# Nanobody design against a RelE/ParE family toxin

The target is a type II toxin-antitoxin system RelE/ParE family toxin from Roseateles.

Target sequence: MAAPVYVVEGFRRWMRKQPLRELDLCRAVAEMTRGLVDADLGSGLVKKRIGRSGAGKRSGYRVLVARRNEGPWFFVEGYAKNQQGNVEGAELRAFQRYGLALMTMSSPELLAAVGQGKLKEVNCDEETEVSAGQANPARGAAVA

Starting nanobody, numbered sequentially along its chain: EVQLVESGGGLVQAGGSLRLSCVASGIDIRFNDLAWYRQPPGNERDWVATITPVLDTYADSVKGRFTVSRDNAKNTLYLQMNSLEPEDTATYYCWDKRTGIWGQGTLVTVSS

Co-folded model of the target and the binder:
């Protein structure tokens, strides 16, 4: 079973203002599972560049993602192109602590956090109807 | 200087509701673990609820009746208290785990 993928409340709010979709997060998870990250920030926190899939365009969106071992993926912060340079100093330590708190949650705590709106699960493994005009039998394709 | 200031206490009838506020200065509450405690007359300070960046937790005696929340723009922690009982009578304190700083407290009295 693939590891669950979560977005935190702040990331979710940021994402709604961008042309990003949950499918773009699922693609990033697949890439990171293969070791493709843009920077390792320590303590399970990584920086990953993402963009809208299938459009042929590149975007400069960067996200902070927390994961430890084979545990769930947590998207904790997002930056549009030219919004943020580097995360360093006290801010980096705050995100590392936040990521650690997320990564050490038990299954009941994760369920509670979802019920409280602090987390939302992204369904990367759901089988869905194929979007009109496209069929993709490859694994990992999500369609509405 | 870190400072926590509680307000919103008062006298309320059993079954009623009250909302406490804790205004923080000198810290950014977005990433802090903050808690409400209460001290009933003649008793020790008891834990009530904790709000963290990842989860809210509650003492069994207040689950379903009390709700913690925060407003990051106002740097303020709230405790919404519903279905109040005389046993909820206490001085309520907010506390910041990182700094160990307590507020000065706000008195809640619940009458029969």
């Amino acid at each position: 079973m693939a590891a669950p993928v979560y977005v935190v409340e702040g990331f979710r709010r940021w994402m709604r203002k961008q042309p990003l979709r949950e499918l773009d997060l699922c693609r990033a998870v697949a890439e990171m599972t293969r070791g493709l990250v843009d920077a390792d920030l320590g303590s399970g926190l990584v920086k990953k560049r993402i963009g809208r899939s299938g459009a042929g365009k590149r975007s400069g969106y960067r996200v902070l993602v927390a994961r430890r071992n084979e545990g769930p993926w947590f998207f904790v912060e997002g930056y549009a192109k030219n919004q943020q340079g580097n995360v360093e100093g006290a801010e980096l330590r705050a995100f590392q602590r936040y990521g650690l708190a997320l990564m050490t949650m038990s299954s009941p705590e994760l369920l509670a956090a979802v019920g409280q709106g602090k987390l939302k699960e992204v369904n990367c493994d759901e089988e869905t109807e194929v979007s009109a005009g496209q069929a993709n039998p490859a694994r990992g394709a999500a369609v509405a | 200087e870190v400072q926590l200031v509680e307000s919103g206490g008062g006298l309320v009838q059993a079954g009623g509701s009250l909302r406490l506020s804790c205004v923080a200065s000198g810290i950014d509450i977005r990433f802090n673990d903050l808690a409400w405690y209460r001290q009933p007359p003649g008793n020790e300070r008891d834990w009530v609820a904790t709000i963290t960046p990842v989860l809210d937790t509650y003492a069994d005696s207040v689950k379903g009746r009390f709700t913690v929340s925060r407003d990051n723009a106002k740097n303020t922690l709230y405790l919404q208290m519903n279905s109040l009982e005389p046993e909820d009578t206490a001085t309520y304190y907010c506390w910041d785990k990182r700094t160990g700083i307590w507020g000065q407290g706000t008195l809640v009295t619940v009458s029969s």

All structures and binding outcomes here are computed predictions, not measurements.

## Variant 1

Q: Does changing the binder's phenylalanine 31 to leucine and arginine 98 to aspartate raise predicted affinity?

A: Yes, predicted affinity improves. In CDR1, Leu31 rests against the same target helix residues as Phe31 does: Ala94, Phe95 and Tyr98. In CDR3, Arg98 puts a positive charge beside the target's Arg97, whereas Asp98 forms a salt bridge with it. Turning repulsion into attraction is a plausible cause, though this variant cannot separate the two replacements. Both enter the baseline, the best design so far.

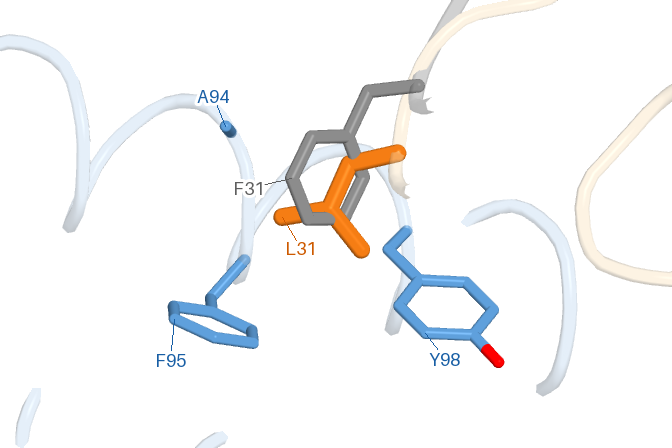
Phenylalanine 31 to leucine near target Ala94, Phe95 and Tyr98, with the old side chain gray, the new one orange and the target blue. Only one of the repeated predictions is pictured each time, with dashes for its possible hydrogen bonds; only those that persist from model to model count as bonds in the text.

## Variant 2

Q: If we change aspartate 28 to asparagine, should we expect the binder to improve?

A: Yes, improvement is expected. This CDR1 replacement removes a negative charge, but neither side chain makes lasting contact with the target, so the contacts do not explain the gain. Asn28 is kept.

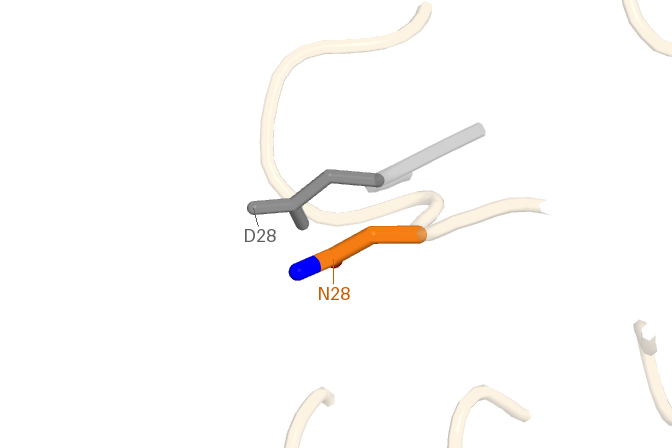
Aspartate 28 to asparagine, with no target residue near enough to draw.

## Variant 3

Q: Does threonine 52 to glutamate help, hurt or leave predicted binding unchanged?

A: It hurts predicted binding badly. Both residues at this CDR2 position make a backbone hydrogen bond to target Lys118, and glutamate adds no salt bridge. A longer, charged side chain may fit poorly here, but the contacts show no clear cause. Thr52 stays.

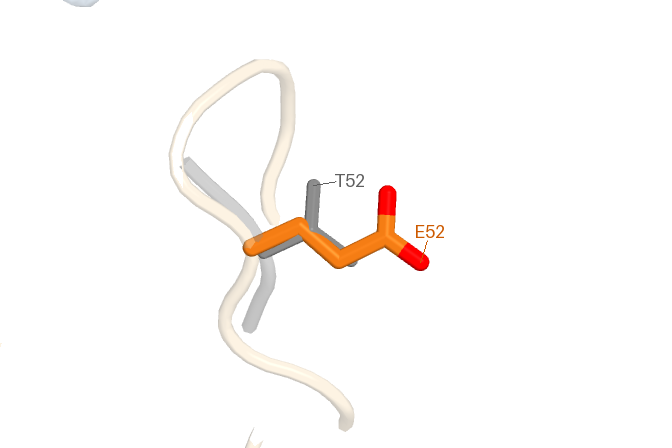
Threonine 52 to glutamate, with no target residue near enough to draw.

## Variant 4

Q: Does leucine 31 to phenylalanine give a better, worse or equivalent binder?

A: The two are predicted to be roughly equivalent. Either hydrophobic side chain covers target Ala94, Phe95 and Tyr98. Since undoing this replacement matters so little, Asp98 probably accounts for the gain in variant 1. The baseline keeps Leu31.

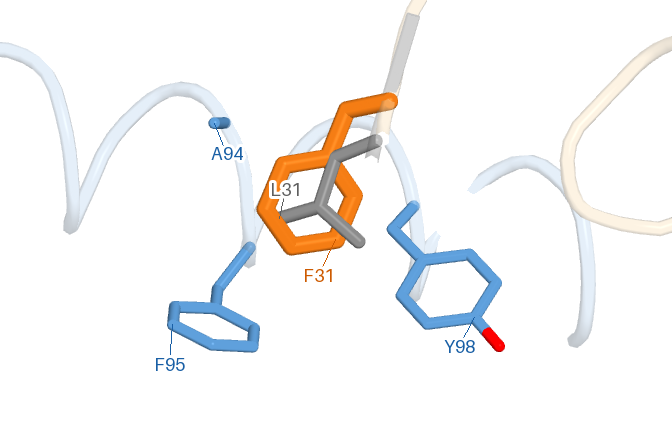
Leucine 31 to phenylalanine beside target Ala94, Phe95 and Tyr98.

## Variant 5

Q: Is leucine 31 to phenylalanine, with aspartate 56 to tyrosine, a gain in modelled affinity?

A: No, modelled affinity falls sharply. In CDR2, Tyr56 keeps the backbone hydrogen bond to target Gln116 but loses its packing there, and lies against Lys118 without aspartate's salt bridge. New backbone hydrogen bonds, from Phe31 to target Arg97 and Pro53 to target Lys118, do not compensate. Phe31 alone is neutral on this baseline, so Tyr56 is the likely cause. Neither is kept.

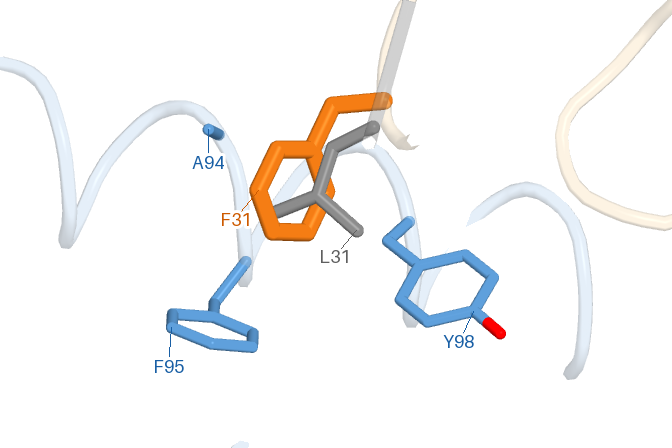
The leucine 31 to phenylalanine replacement, with target Ala94, Phe95 and Tyr98.

## Variant 6

Q: Should we expect improvement from proline 53 to isoleucine?

A: Yes, the binder is predicted to improve. Both residues lean on target Tyr98, and the differences appear elsewhere. The binder's Arg30 gains a salt bridge with target Glu91, while Leu31 gains packing against Glu91 and a backbone hydrogen bond to Arg97. Leu31 stops packing against target Tyr98, as does Val54 against Ala101. Removing proline's rigid ring from CDR2 may let the binder settle differently along the helix. Ile53 joins the baseline.

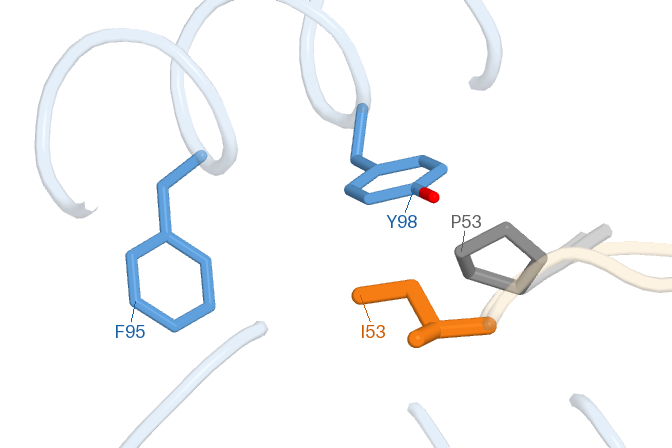
Proline 53 to isoleucine beside target Phe95 and Tyr98.

## Variant 7

Q: On this baseline, how does leucine 31 to phenylalanine rate: helpful, harmful or neutral?

A: It is very harmful to predicted binding. Phe31 covers target Ala94, Phe95 and Tyr98, but lacks leucine's contact with Glu91 and its backbone hydrogen bonds to Arg97 and Tyr98. Arg30 loses its bridge to target Glu91, and Asp33 and Thr52 stop packing against Tyr98. The ring tolerated alongside Pro53 seems incompatible with the arrangement that Ile53 brings. Leu31 stays.

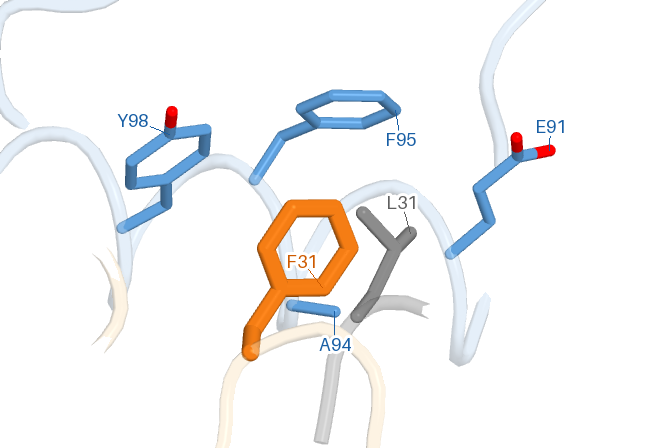
Leucine 31 to phenylalanine among target Glu91, Ala94, Phe95 and Tyr98.

## Variant 8

Q: Is the binder better, worse or equivalent with leucine 55 to tryptophan?

A: It is predicted to be much worse. In CDR2, Leu55 nestles among target Met105, Glu109, Ala112 and Ala113. Tryptophan yields no reliable bound structure, so its contacts are unknown, but its double ring may be too bulky for this site. Leu55 stays.

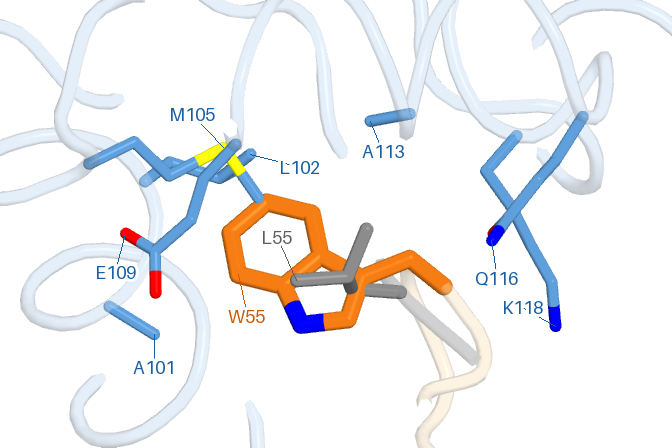
Leucine 55 to tryptophan, overlaid on the baseline pose, near target Met105, Glu109 and Ala113.

## Variant 9

Q: Do asparagine 32 to arginine and isoleucine 51 to valine increase predicted affinity?

A: No, they greatly reduce predicted affinity. Asn32 grazes target Tyr98, while Arg32 finds no steady partner. Ile51 and Val51 both just brush target Lys118. Leu31 shifts its packing from target Glu91 to Tyr98 and Val54 regains Ala101, but Asp33 and Thr52 no longer pack against Tyr98. Even peripheral residues may position the loops, though neither replacement can be blamed alone. Both are dropped.

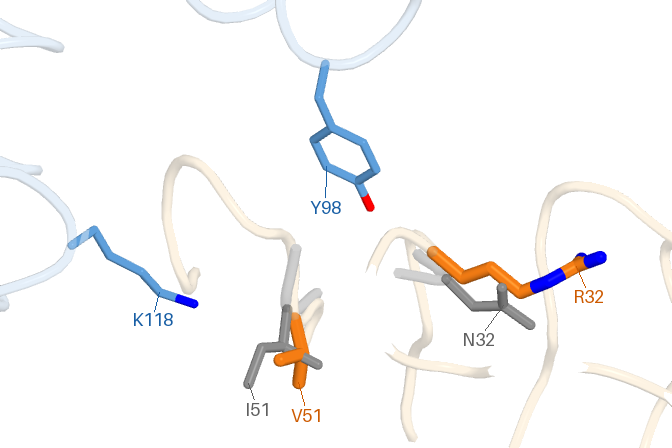
Asparagine 32 to arginine and isoleucine 51 to valine, with target Tyr98 and Lys118.

## Variant 10

Q: If we introduce asparagine 32 to glycine and aspartate 33 to serine, should binding improve?

A: No, expect a steep decline. In CDR1, Asp33 both hydrogen-bonds to target Tyr98 and packs against it, whereas neither Gly32 nor Ser33 holds a target contact. Leu31 moves onto Tyr98, losing Glu91 and its bond to Arg97, and the binder's framework Arg70 approaches the like-charged target Lys118. A lost anchor and a looser loop may both contribute. The baseline stands.

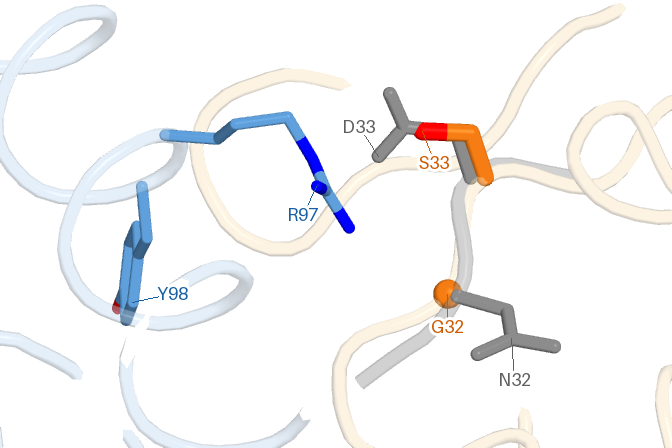
Asparagine 32 to glycine and aspartate 33 to serine near target Arg97 and Tyr98.

## Variant 11

Q: Rate leucine 31 to serine: does it help, hurt or make no difference?

A: It hurts predicted binding severely, and the complex cannot be modelled with confidence. A small polar serine presumably cannot replace leucine's nonpolar packing against target Glu91, Ala94 and Phe95. Leu31 is retained.

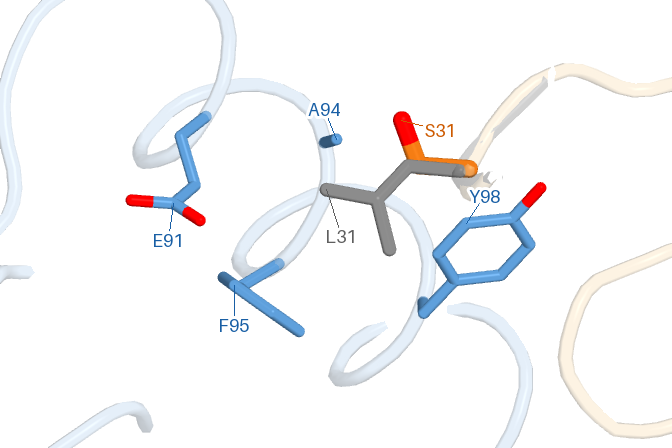
Leucine 31 to serine, overlaid on the baseline pose, with target Glu91, Ala94, Phe95 and Tyr98.

## Variant 12

Q: Evaluate aspartate 56 to tyrosine by itself: better binder, worse binder or equivalent?

A: The prediction is a far worse binder, with no dependable pose. Asp56 engages target Gln116 and pairs its charge with Lys118, a pairing that neutral, bulky tyrosine cannot supply. This supports the reading of variant 5. Asp56 stays.

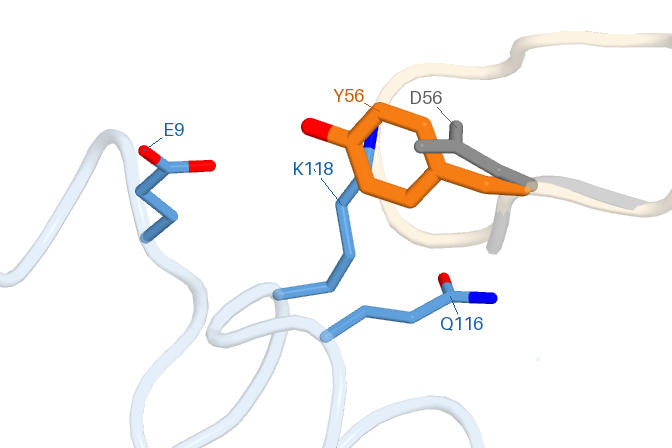
Aspartate 56 to tyrosine, overlaid on the baseline pose, with target Glu9, Gln116 and Lys118.

## Variant 13

Q: Is aspartate 56 to glutamate predicted to gain affinity?

A: No, predicted affinity drops greatly, and the binding pose is again uncertain. Glutamate keeps the charge but is one carbon longer. Charge alone therefore seems insufficient, and aspartate's short reach may be what suits target Gln116 and Lys118 together. The baseline is unchanged.

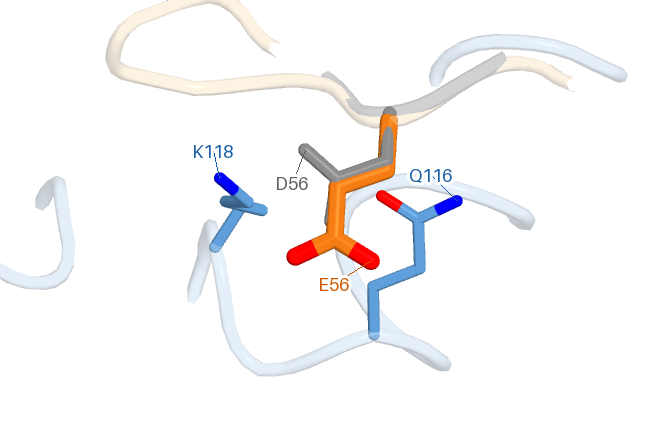
Aspartate 56 to glutamate, overlaid on the baseline pose, beside target Gln116 and Lys118.

## Variant 14

Q: Should we expect a better binder from leucine 31 to tyrosine with isoleucine 53 to lysine?

A: No, expect a large decline. Tyr31 keeps only target Ala94 and Phe95 among leucine's partners, and Lys53 still rests on Tyr98. Although Val54 regains target Ala101, Arg30 loses Glu91, Asp33 lets go of Tyr98, and Arg70 nears Lys118. The ring at binder position 31 recalls variant 7, but the added charge at 53 may share the blame. Neither is kept.

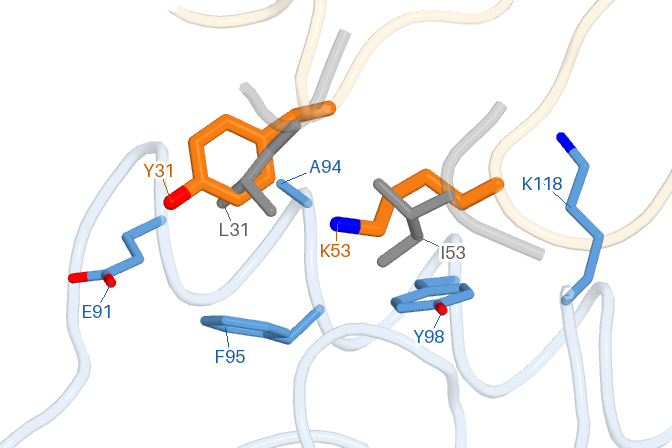
Leucine 31 to tyrosine and isoleucine 53 to lysine, with target Glu91, Ala94, Phe95, Tyr98 and Lys118.

## Variant 15

Q: Is asparagine 32 to tyrosine helpful, harmful or neutral?

A: It is predicted to be very harmful. Tyr32 turns a glancing contact with target Tyr98 into a backbone hydrogen bond. However, Leu31 loses its bond to target Arg97, Thr52 its packing against Tyr98, and Leu55 its contact with Met105. As with arginine and glycine here, the surrounding contacts weaken, suggesting that asparagine supports the loop's shape. Asn32 stays.

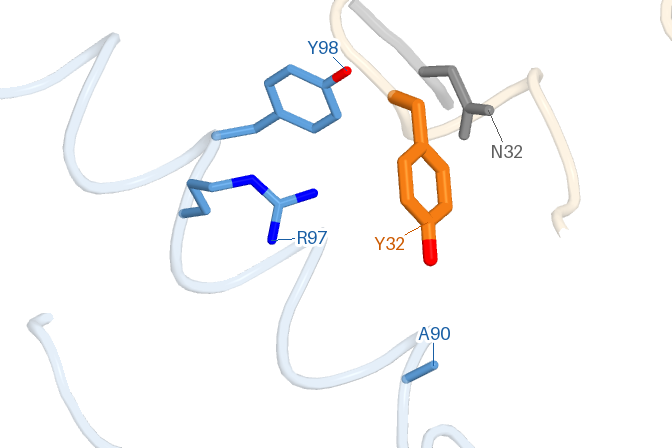
Asparagine 32 to tyrosine near target Ala90, Arg97 and Tyr98.

## Variant 16

Q: Do aspartate 33 to proline and isoleucine 53 to leucine make a better, worse or equivalent binder?

A: They make a much worse binder in the prediction. Leu53 still meets target Tyr98, but Pro33 loses aspartate's hydrogen bond and packing there. Val54 regains target Ala101, while Arg30 and Leu31 lose Glu91 and Leu31 loses its bond to Arg97. Losing Asp33 is a plausible cause, though neither replacement is tested alone. Both are dropped.

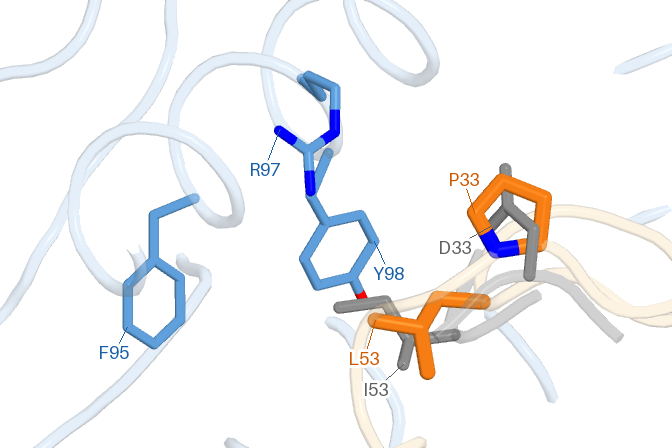
Aspartate 33 to proline and isoleucine 53 to leucine, with target Phe95, Arg97 and Tyr98.

## Variant 17

Q: Does leucine 55 to arginine raise computed affinity?

A: No, computed affinity is far lower. Arg55 forms a salt bridge with target Glu109 but gives up leucine's packing, including that against Met105, Ala112 and Ala113. Thr52 and Val54 also lose their packing against target Tyr98, and Leu31 trades Glu91 for Tyr98. One charge pair apparently cannot replace a snug hydrophobic fit. Leu55 stays.

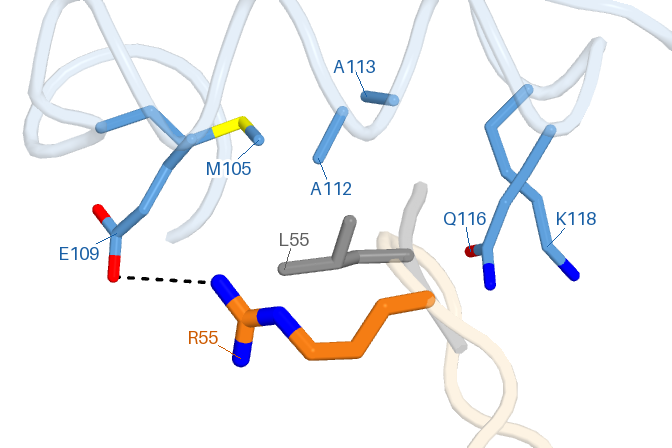
Leucine 55 to arginine among target Met105, Glu109, Ala112, Ala113, Gln116 and Lys118.

## The resulting design

The best design is variant 6, carrying Asn28, Leu31, Ile53 and Asp98. It is predicted to bind far better than the starting nanobody, and its interface is modelled with confidence.

Final sequence: EVQLVESGGGLVQAGGSLRLSCVASGINIRLNDLAWYRQPPGNERDWVATITIVLDTYADSVKGRFTVSRDNAKNTLYLQMNSLEPEDTATYYCWDKDTGIWGQGTLVTVSS

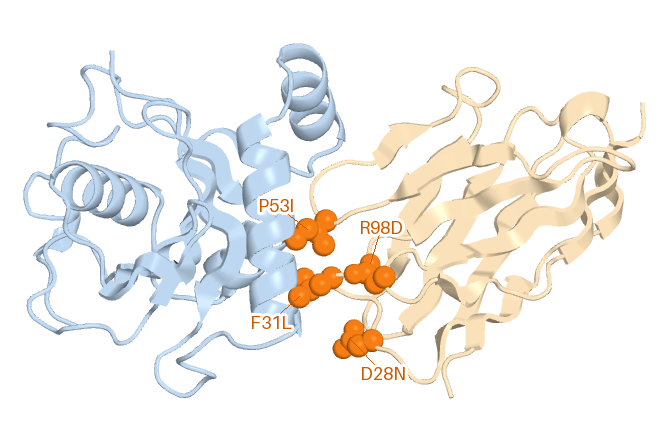
The final complex, with the target pale blue, the binder pale orange and the side chains that differ from the start as orange spheres.

## What this target wants

The predictions favor medium-sized hydrophobic side chains against the target's helices. The binder's Leu31 covers Glu91, Ala94 and Phe95, and Ile53 rests on Tyr98. Val54 spans Tyr98, Leu102 and Met105, while Leu55 fits among Met105, Glu109, Ala112 and Ala113.

Around this packing they favor well-placed polar groups. The binder's Asp98 pairs with target Arg97, Asp56 with Lys118, and Arg30 with Glu77 and Glu91. Asp33 hydrogen-bonds to target Tyr98, and Thr52 touches Tyr98 while making a backbone hydrogen bond to Lys118. Asparagine is preferred at binder positions 28 and 32 despite little or no direct contact.

The predictions disfavor serine at binder position 31, or an aromatic ring there once Ile53 is present. They also disfavor glutamate at 52, tryptophan or arginine at 55, tyrosine or glutamate at 56, and probably a positive charge facing target Arg97. A new hydrogen bond or salt bridge is not expected to pay if it displaces the packing around it.